Designing a minibinder for a bacterial N-acetyltransferase

The target is a bacterial N-acetyltransferase: MRNISIAIHEQYQKQGIGSKLLDCLLELADRHLRLIRIELDVTARNERALHLYERKGFKKEGLLEKVHYSQGALQDVIIMGRVQNF

Starting binder: MPFRSISADDAGFLEELREMLRENGYDPAELFGEDDDDIRVSVLDLRYDPETNTAEYVLEIRFRDGTTVVLDEKRRAQ

The two are predicted to dock like this:
Amino acid sequence: MRNISIAIHEQYQKQGIGSKLLDCLLELADRHLRLIRIELDVTARNERALHLYERKGFKKEGLLEKVHYSQGALQDVIIMGRVQNF
Amino acid sequence: MPFRSISADDAGFLEELREMLRENGYDPAELFGEDDDDIRVSVLDLRYDPETNTAEYVLEIRFRDGTTVVLDEKRRAQ
Repeated sequence: MRNISIAIHEQYQKQGIGSKLLDCLLELADRHLRLIRIELDVTARNERALHLYERKGFKKEGLLEKVHYSQGALQDVIIMGRVQNF
Repeated sequence: MPFRSISADDAGFLEELREMLRENGYDPAELFGEDDDDIRVSVLDLRYDPETNTAEYVLEIRFRDGTTVVLDEKRRAQ
């Protein structure tokens, strides 16, 4: 099993990744790299991103409480995974 | 983040990776070792041009021995 990581650049995290850019990321993962599983983390308060990722097949798999310092406070992070069978 | 686990179709992944490496001027034979089971792919940048329907991916590939290469790939979006 390959250890492959996908990281979303900080600039996209602040603005939220758009649906088209996420589709491009998923096309890379599914069609070009043939990744069976990808995962990401998102701050729990970013409800727009959570809903977008869920619509694209990501599922919430874990909660890391108060692990990310941002905007003057410790933030919770949700771990999401997406599995694709080819 | 120290790592994220990703499973891949080994044959398809390796063949695509070799092609991308060649397109970017690398020799896959010099980069792949006998044991290719610990390869890390990171997306450093992702752009979409709606006029050409083209996505541009800047990828970082880290091999088991720590060698890192950067690939620039443009593909027509589906």

Every structure and binding outcome here is a computed prediction, and none was measured.

Should proline in place of the binder's Ser7 and methionine in place of Ala77 go into affinity maturation?

Prediction: Yes, they seem to boost binding. Met77 reaches target Asp23, Cys24 and Glu27, on a helix that alanine only grazed. Pro7, lacking an amide hydrogen, rests against target Ile4, while binder Ile6 takes over the backbone hydrogen bond to target Ile36. Both swaps enter the best design so far, on which each variant is built and against which it is judged.

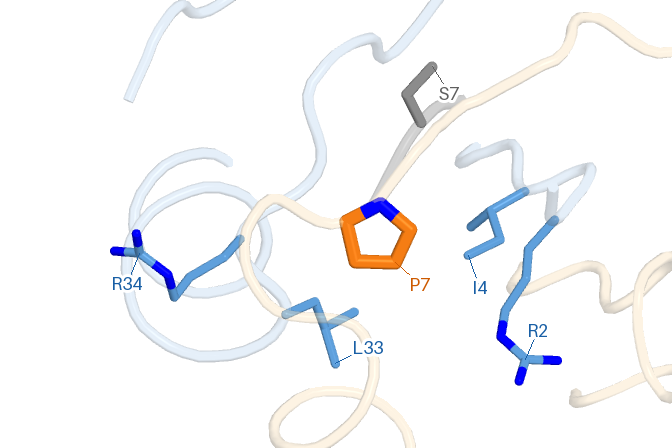
Proline (orange) in place of Ser7 (gray, old binder overlaid), with target Arg2, Ile4, Leu33 and Arg34 (blue). The close-ups each come from a single predicted structure, whose polar contacts are dashed; the text counts only contacts that most of the models share.

True or false: valine in place of both Phe3 and Ile6, threonine in place of Val41 and glycine in place of Arg76 weaken the binder.

Prediction: True, it becomes far weaker. No reliable complex emerges. Shortening binder Ile6 may loosen its contact with target Met1 and Ile36, but no swap is isolated.

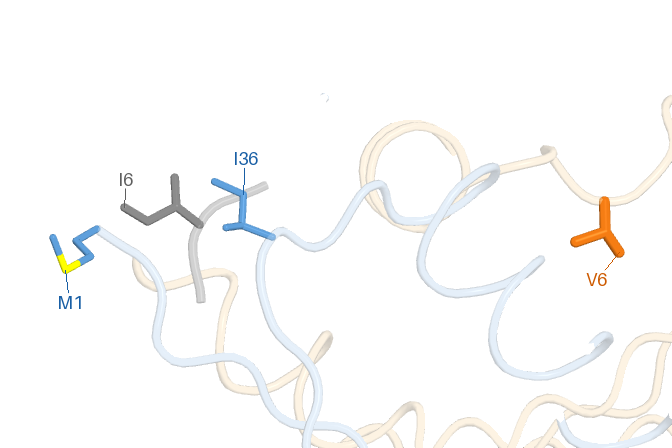
Valine in place of Ile6, overlaid on the earlier pose, with target Met1 and Ile36.

Do valine in place of Phe3, glycine in place of Ala8, glutamate in place of Asp10 and glutamine in place of Met77 affect binding at all?

Prediction: Not really, and they are left out. Gly8 keeps the backbone bond to target Arg34 and Glu10 the salt bridge to target Arg2, perhaps making Gln77's reduced helix contact tolerable.

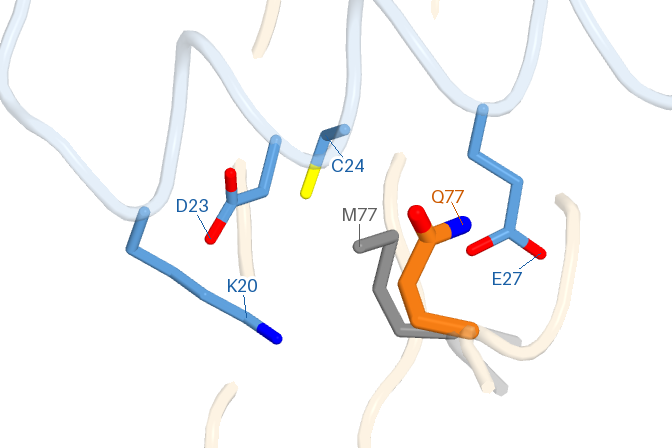
Glutamine in place of Met77, with target Asp23, Cys24 and Glu27.

Do leucine in place of Asp9, methionine in place of both Leu46 and Leu59, and histidine in place of Tyr48 strengthen the binder's hold?

Prediction: No, binding gets weaker, and the binder's placement becomes uncertain. Leu46 nestled against target Leu21, Cys24 and Leu25, and Tyr48 against target Lys20 and Cys24. Flexible methionine and smaller, polar histidine may suit this largely hydrophobic patch less well.

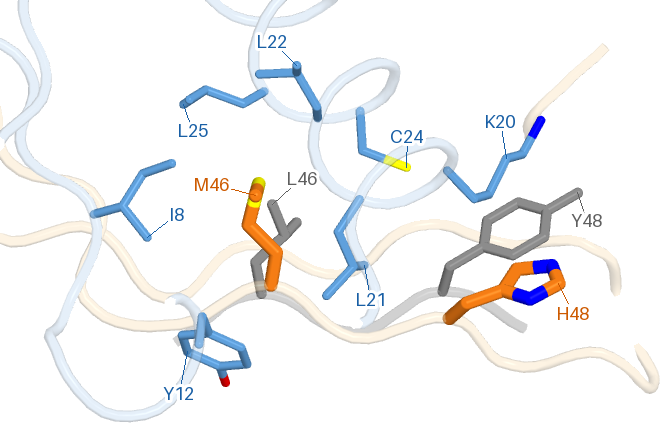
Methionine in place of Leu46 and histidine in place of Tyr48, overlaid on the earlier pose, with target Leu21, Cys24 and Leu25.

Can you tell whether proline in place of Phe3 and alanine in place of Ser5 damage the interface?

Prediction: No, binding likely holds. Pro3 and Ala5 form backbone bonds with target Ile6 and Ile4, respectively. The contacts do not explain why this brings no gain, and the variant is set aside.

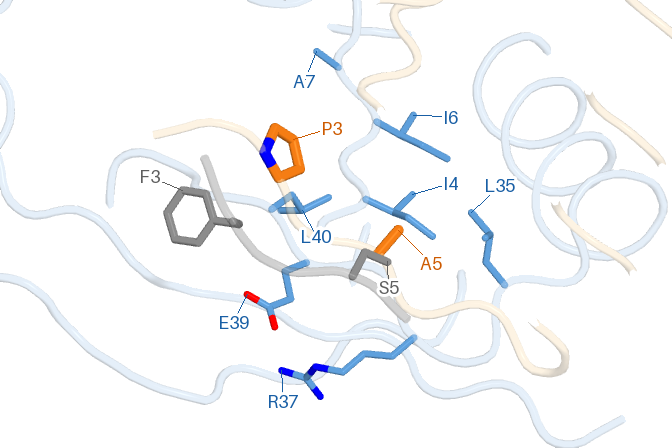
Proline in place of Phe3 and alanine in place of Ser5, old binder overlaid, with target Ile4, Ile6 and Glu39.

Should those same two swaps, plus glutamate in place of Gly12 and leucine in place of Val43, go into affinity maturation?

Prediction: Yes, they seem to boost binding, and all four carry forward. Glu12, on the binder's helix, forms a new salt bridge with target Arg34, and Leu43, on its second strand, meets target Ile6. Since the first pair alone was neutral, one or both additions probably make the difference.

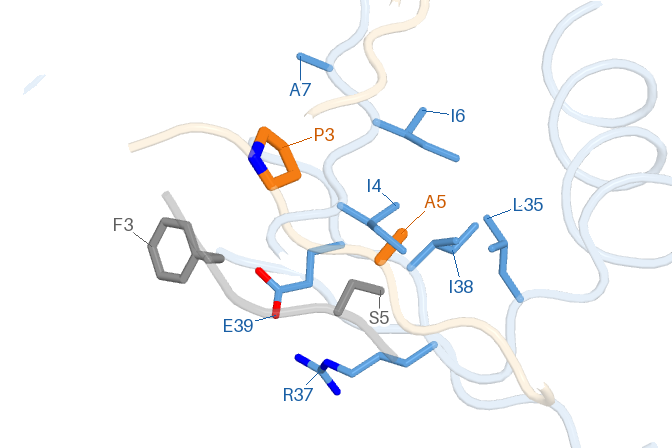
Proline in place of Phe3 and alanine in place of Ser5, old binder overlaid, with target Ile6, Leu35 and Glu39.

True or false: tyrosine in place of Pro7 and aspartate in place of Asn53 weaken the binder.

Prediction: True, it becomes much weaker, with no dependable docking. Asn53 only brushed target Lys20, so the likelier culprit is bulky tyrosine where compact proline met target Ile4.

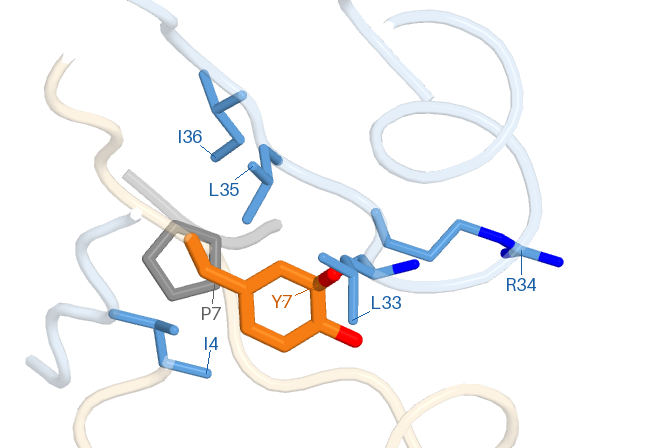
Tyrosine in place of Pro7, with target Ile4, Leu33 and Leu35.

Do phenylalanine in place of Pro3, glutamate in place of both Ala5 and Pro7, and tyrosine in place of the binder's Ile6 do anything to binding?

Prediction: Yes, they weaken it sharply, leaving no convincing complex. Ala5 and Pro7 lay among target Ile4, Ile6 and Leu35, where burying charges is probably costly.

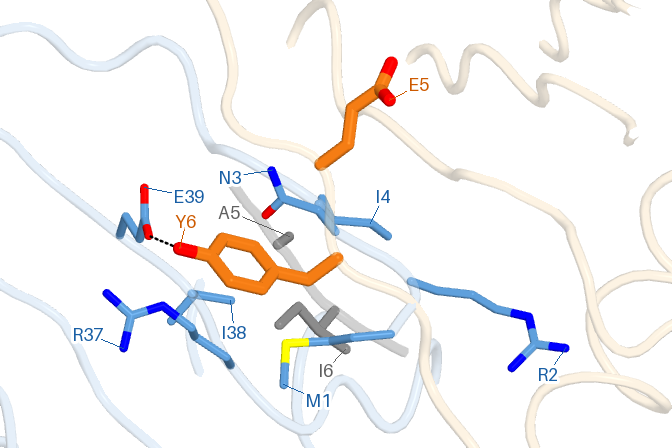
Tyrosine in place of Ile6 and glutamate in place of Ala5, with target Ile4, Arg37 and Ile38.

Do glutamate in place of Ile6 and serine in place of Asp38 strengthen the binder's hold?

Prediction: No, binding gets far weaker, and the binder cannot be placed reliably. Its Ile6 lay against target Ile36 and Arg37, while Asp38 hardly reached the target, so lost hydrophobic contact is a plausible cause.

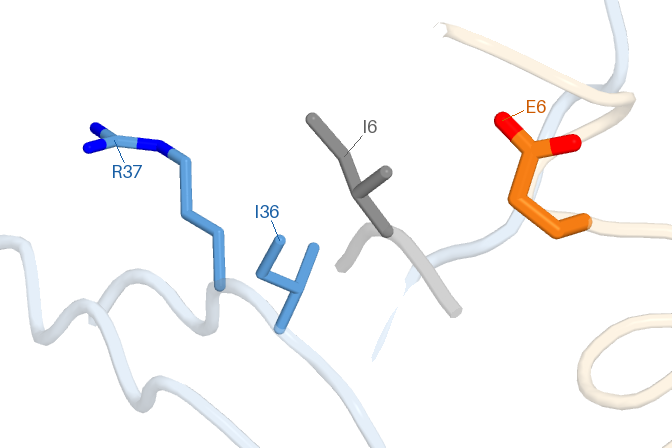
Glutamate in place of Ile6, overlaid on the earlier pose, with target Ile36 and Arg37.

Would asparagine in place of Phe13, valine in place of Asp45, and phenylalanine in place of both Tyr48 and Gln78 damage the interface?

Prediction: Yes, binding likely suffers badly, and no trustworthy arrangement appears. Phe13 covered target Ile4, Leu33 and Leu35, a job that small, polar asparagine probably does poorly. Valine's side chain also cannot reproduce Asp45's hydrogen bond to target Tyr12.

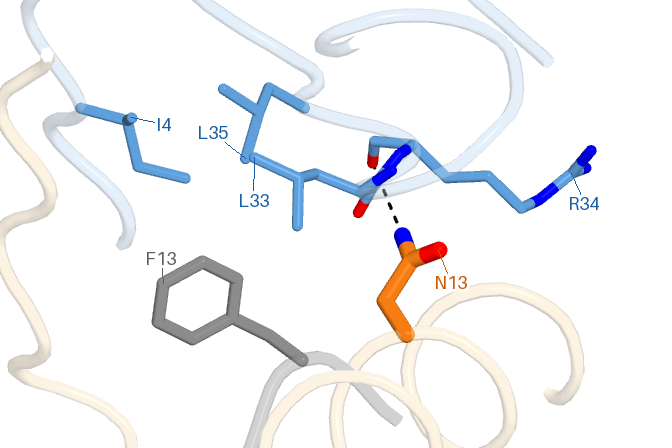
Asparagine in place of Phe13, with target Ile4, Leu33 and Leu35.

Should valine in place of Pro3, glycine in place of Ala5, histidine in place of Leu14 and glutamine in place of Met77 go into affinity maturation?

Prediction: They are optional, as binding seems unaffected, and are not kept. Gly5 loses side-chain contacts but retains its backbone bond to target Ile4. Val3 adds one to target Ile6, possibly compensating.

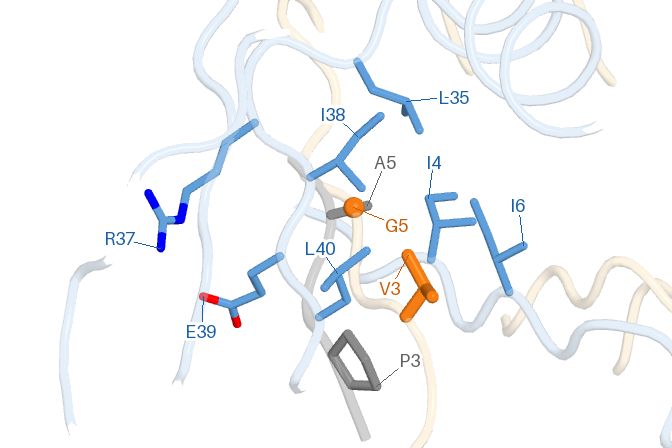
Valine in place of Pro3 and glycine in place of Ala5, with target Ile4, Ile6 and Leu40.

True or false: isoleucine in place of Pro3 and serine in place of Pro7 weaken the binder.

Prediction: True, it becomes weaker. Ile3 reaches target Ile8 and Ile38, but Ser7 only skims target Ile4, and binder Phe13 loses target Leu35. Removing both prolines may leave this segment too flexible.

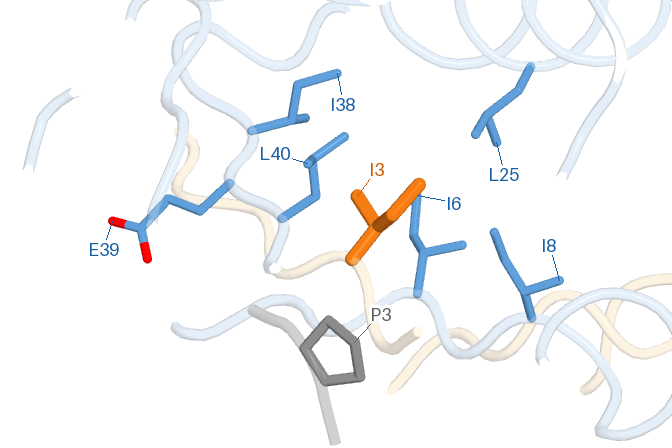
Isoleucine in place of Pro3, old binder overlaid, with target Ile6, Ile8 and Ile38.

Do leucine in place of Asp37, threonine in place of both Asp38 and Ser42, and tyrosine in place of Ile39 affect binding at all?

Prediction: Yes, they weaken it greatly, with no credible bound structure. The original residues made only glancing contact with the target's first five residues, so the contacts do not explain so large a drop.

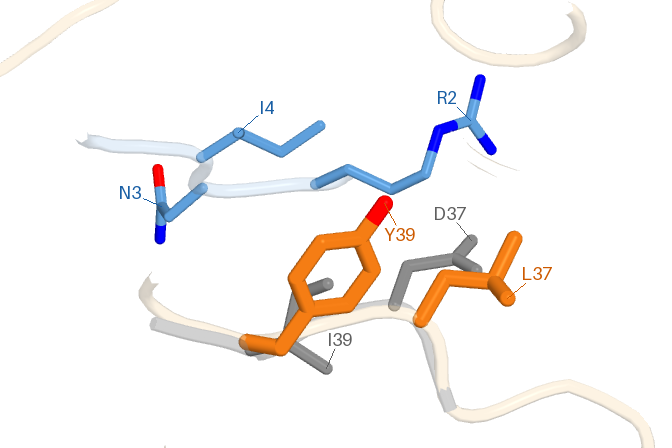
Tyrosine in place of Ile39 and leucine in place of Asp37, with target Arg2, Asn3 and Ile4.

Do leucine in place of Asp10, isoleucine in place of Leu14, proline in place of Asp38 and valine in place of Ile39 strengthen the binder's hold?

Prediction: No, binding gets much weaker, and the docking is unresolved. Leucine cannot keep Asp10's salt bridge to target Arg2, and proline may distort the binder's loop. Either could contribute.

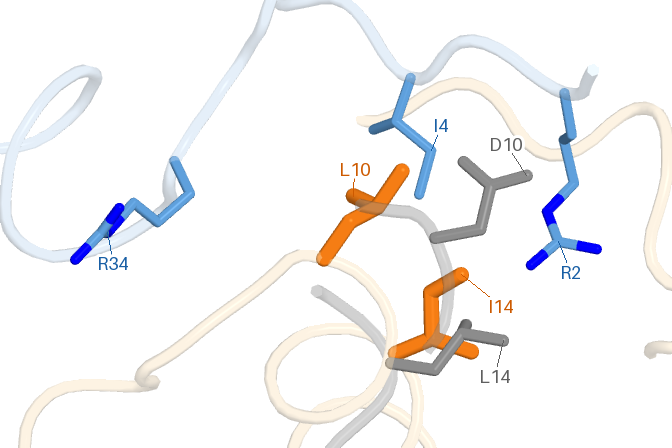
Leucine in place of Asp10 and isoleucine in place of Leu14, with target Arg2, Ile4 and Arg34.

Can you tell whether isoleucine in place of Pro3 and glutamate in place of the binder's Ile6 damage the interface?

Prediction: Yes, binding likely suffers. Ile3 makes broad contact, while Glu6 keeps the backbone bonds to target Ile36 and Arg37 but loses the snug fit against them. Strand pairing alone appears insufficient here.

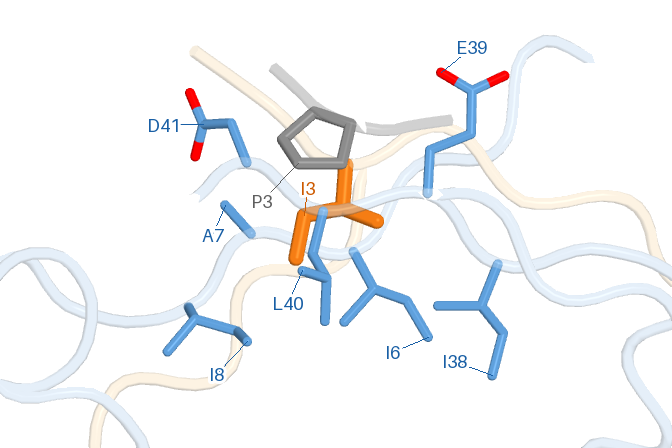
Isoleucine in place of Pro3, with target Ile6, Ile8 and Glu39.

Should glutamate in place of both Asp10 and Arg40, isoleucine in place of Glu16 and threonine in place of Ser42 go into affinity maturation?

Prediction: Yes, they seem to boost binding, and all join the best design so far. Glu10 trades the salt bridge with target Arg2 for contact with target Ile4. Ile16 meets target Leu33, Glu40 meets target Ser5, and Thr42 stays peripheral. Better hydrophobic coverage may help, though no single swap can be credited.

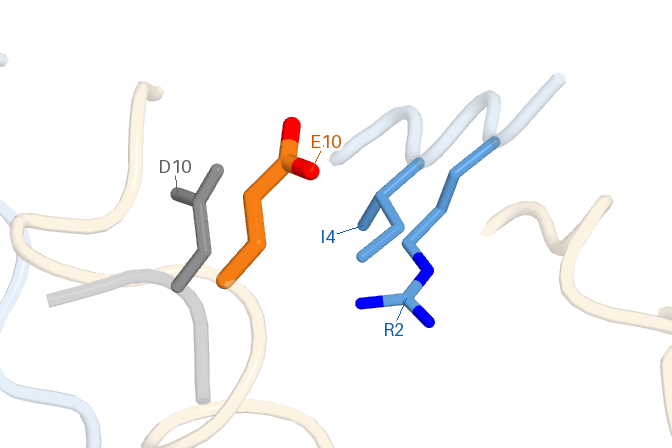
Glutamate in place of Asp10, with target Arg2 and Ile4.

True or false: alanine in place of Glu15 and threonine in place of Glu56 weaken the binder.

Prediction: False, binding barely shifts, and neither is adopted. These positions, on the binder's helix and third strand, make no lasting target contact before or after.

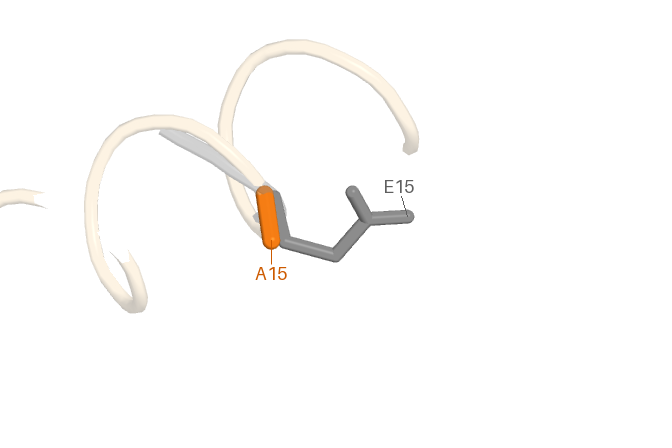
Alanine in place of Glu15, with no target residue close enough to draw.

Do isoleucine in place of both Glu10 and Met77, leucine in place of Glu12 and threonine in place of Ile39 do anything to binding?

Prediction: Yes, they weaken it severely. Leu12 forfeits the salt bridge to target Arg34, and Thr39 loses backbone bonds to target Asn3 and Ser5. Both Ile10 and Thr39 leave target Ile4, and Ile77 falls short of target Asp23. These losses probably add up.

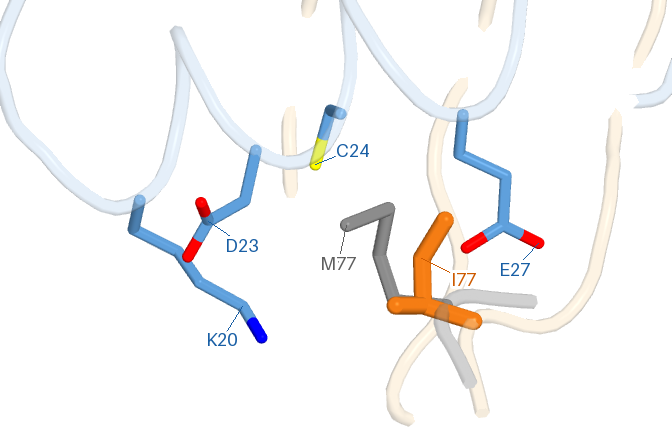
Isoleucine in place of Met77, with target Asp23, Cys24 and Glu27.

Do isoleucine in place of Pro3, aspartate in place of Glu10, lysine in place of Leu14 and proline in place of Arg76 strengthen the binder's hold?

Prediction: No, binding gets weaker. Binder positions 10 and 14 abandon target Ile4 for target Met1, and binder Ile39 loses its strand pairing, apparently outweighing Ile3's new hydrophobic contacts.

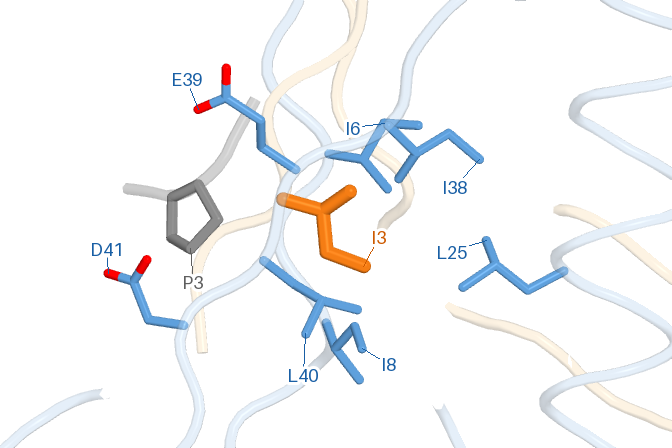
Isoleucine in place of Pro3, with target Ile6, Ile8 and Leu40.

The best design overall, predicted to bind far better than the start, is: MPPRAIPADEAEFLEILREMLRENGYDPAELFGEDDDDIEVTLLDLRYDPETNTAEYVLEIRFRDGTTVVLDEKRRMQ

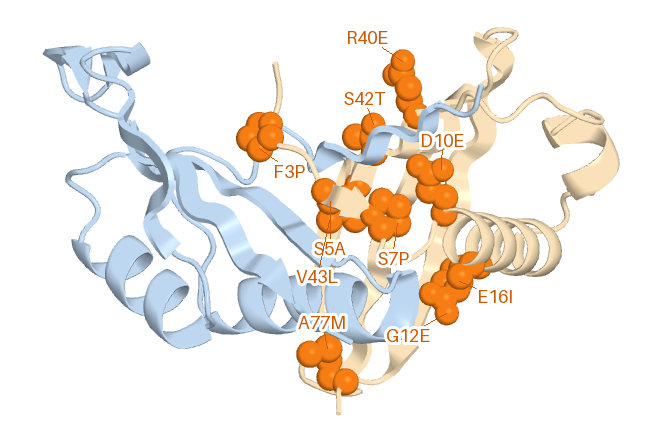
The final complex, target pale blue and binder pale orange, with side chains that differ from the start as orange spheres.

The predictions favor a binder that pairs backbones with the target's strands, through binder residues 4 to 6 and 39 to 43, and covers the hydrophobic surface beside them. That means compact Pro3, Ala5 and Pro7, with nonpolar Ile6, Ile39 and Leu43, in the binder. On its helix, they favor hydrophobic Phe13, Leu14 and Ile16 over the patch around target Ile4 and Leu33, with Glu10 alongside and acidic Glu12 facing target Arg34. Binder Leu46, Tyr48, Tyr57 and Met77 supply sizeable nonpolar or aromatic surfaces around target Cys24, while binder Asp45 hydrogen-bonds to target Tyr12.

Because the swaps came in groups, the warnings are inferences. The predictions disfavor charge at binder positions 5 to 7, tyrosine at 6, 7 or 39, small polar residues at 13 or 39, and hydrophobic replacements for the acids at 10 and 12. Isoleucine at 3, despite its added contacts, appears only in variants predicted to bind more weakly.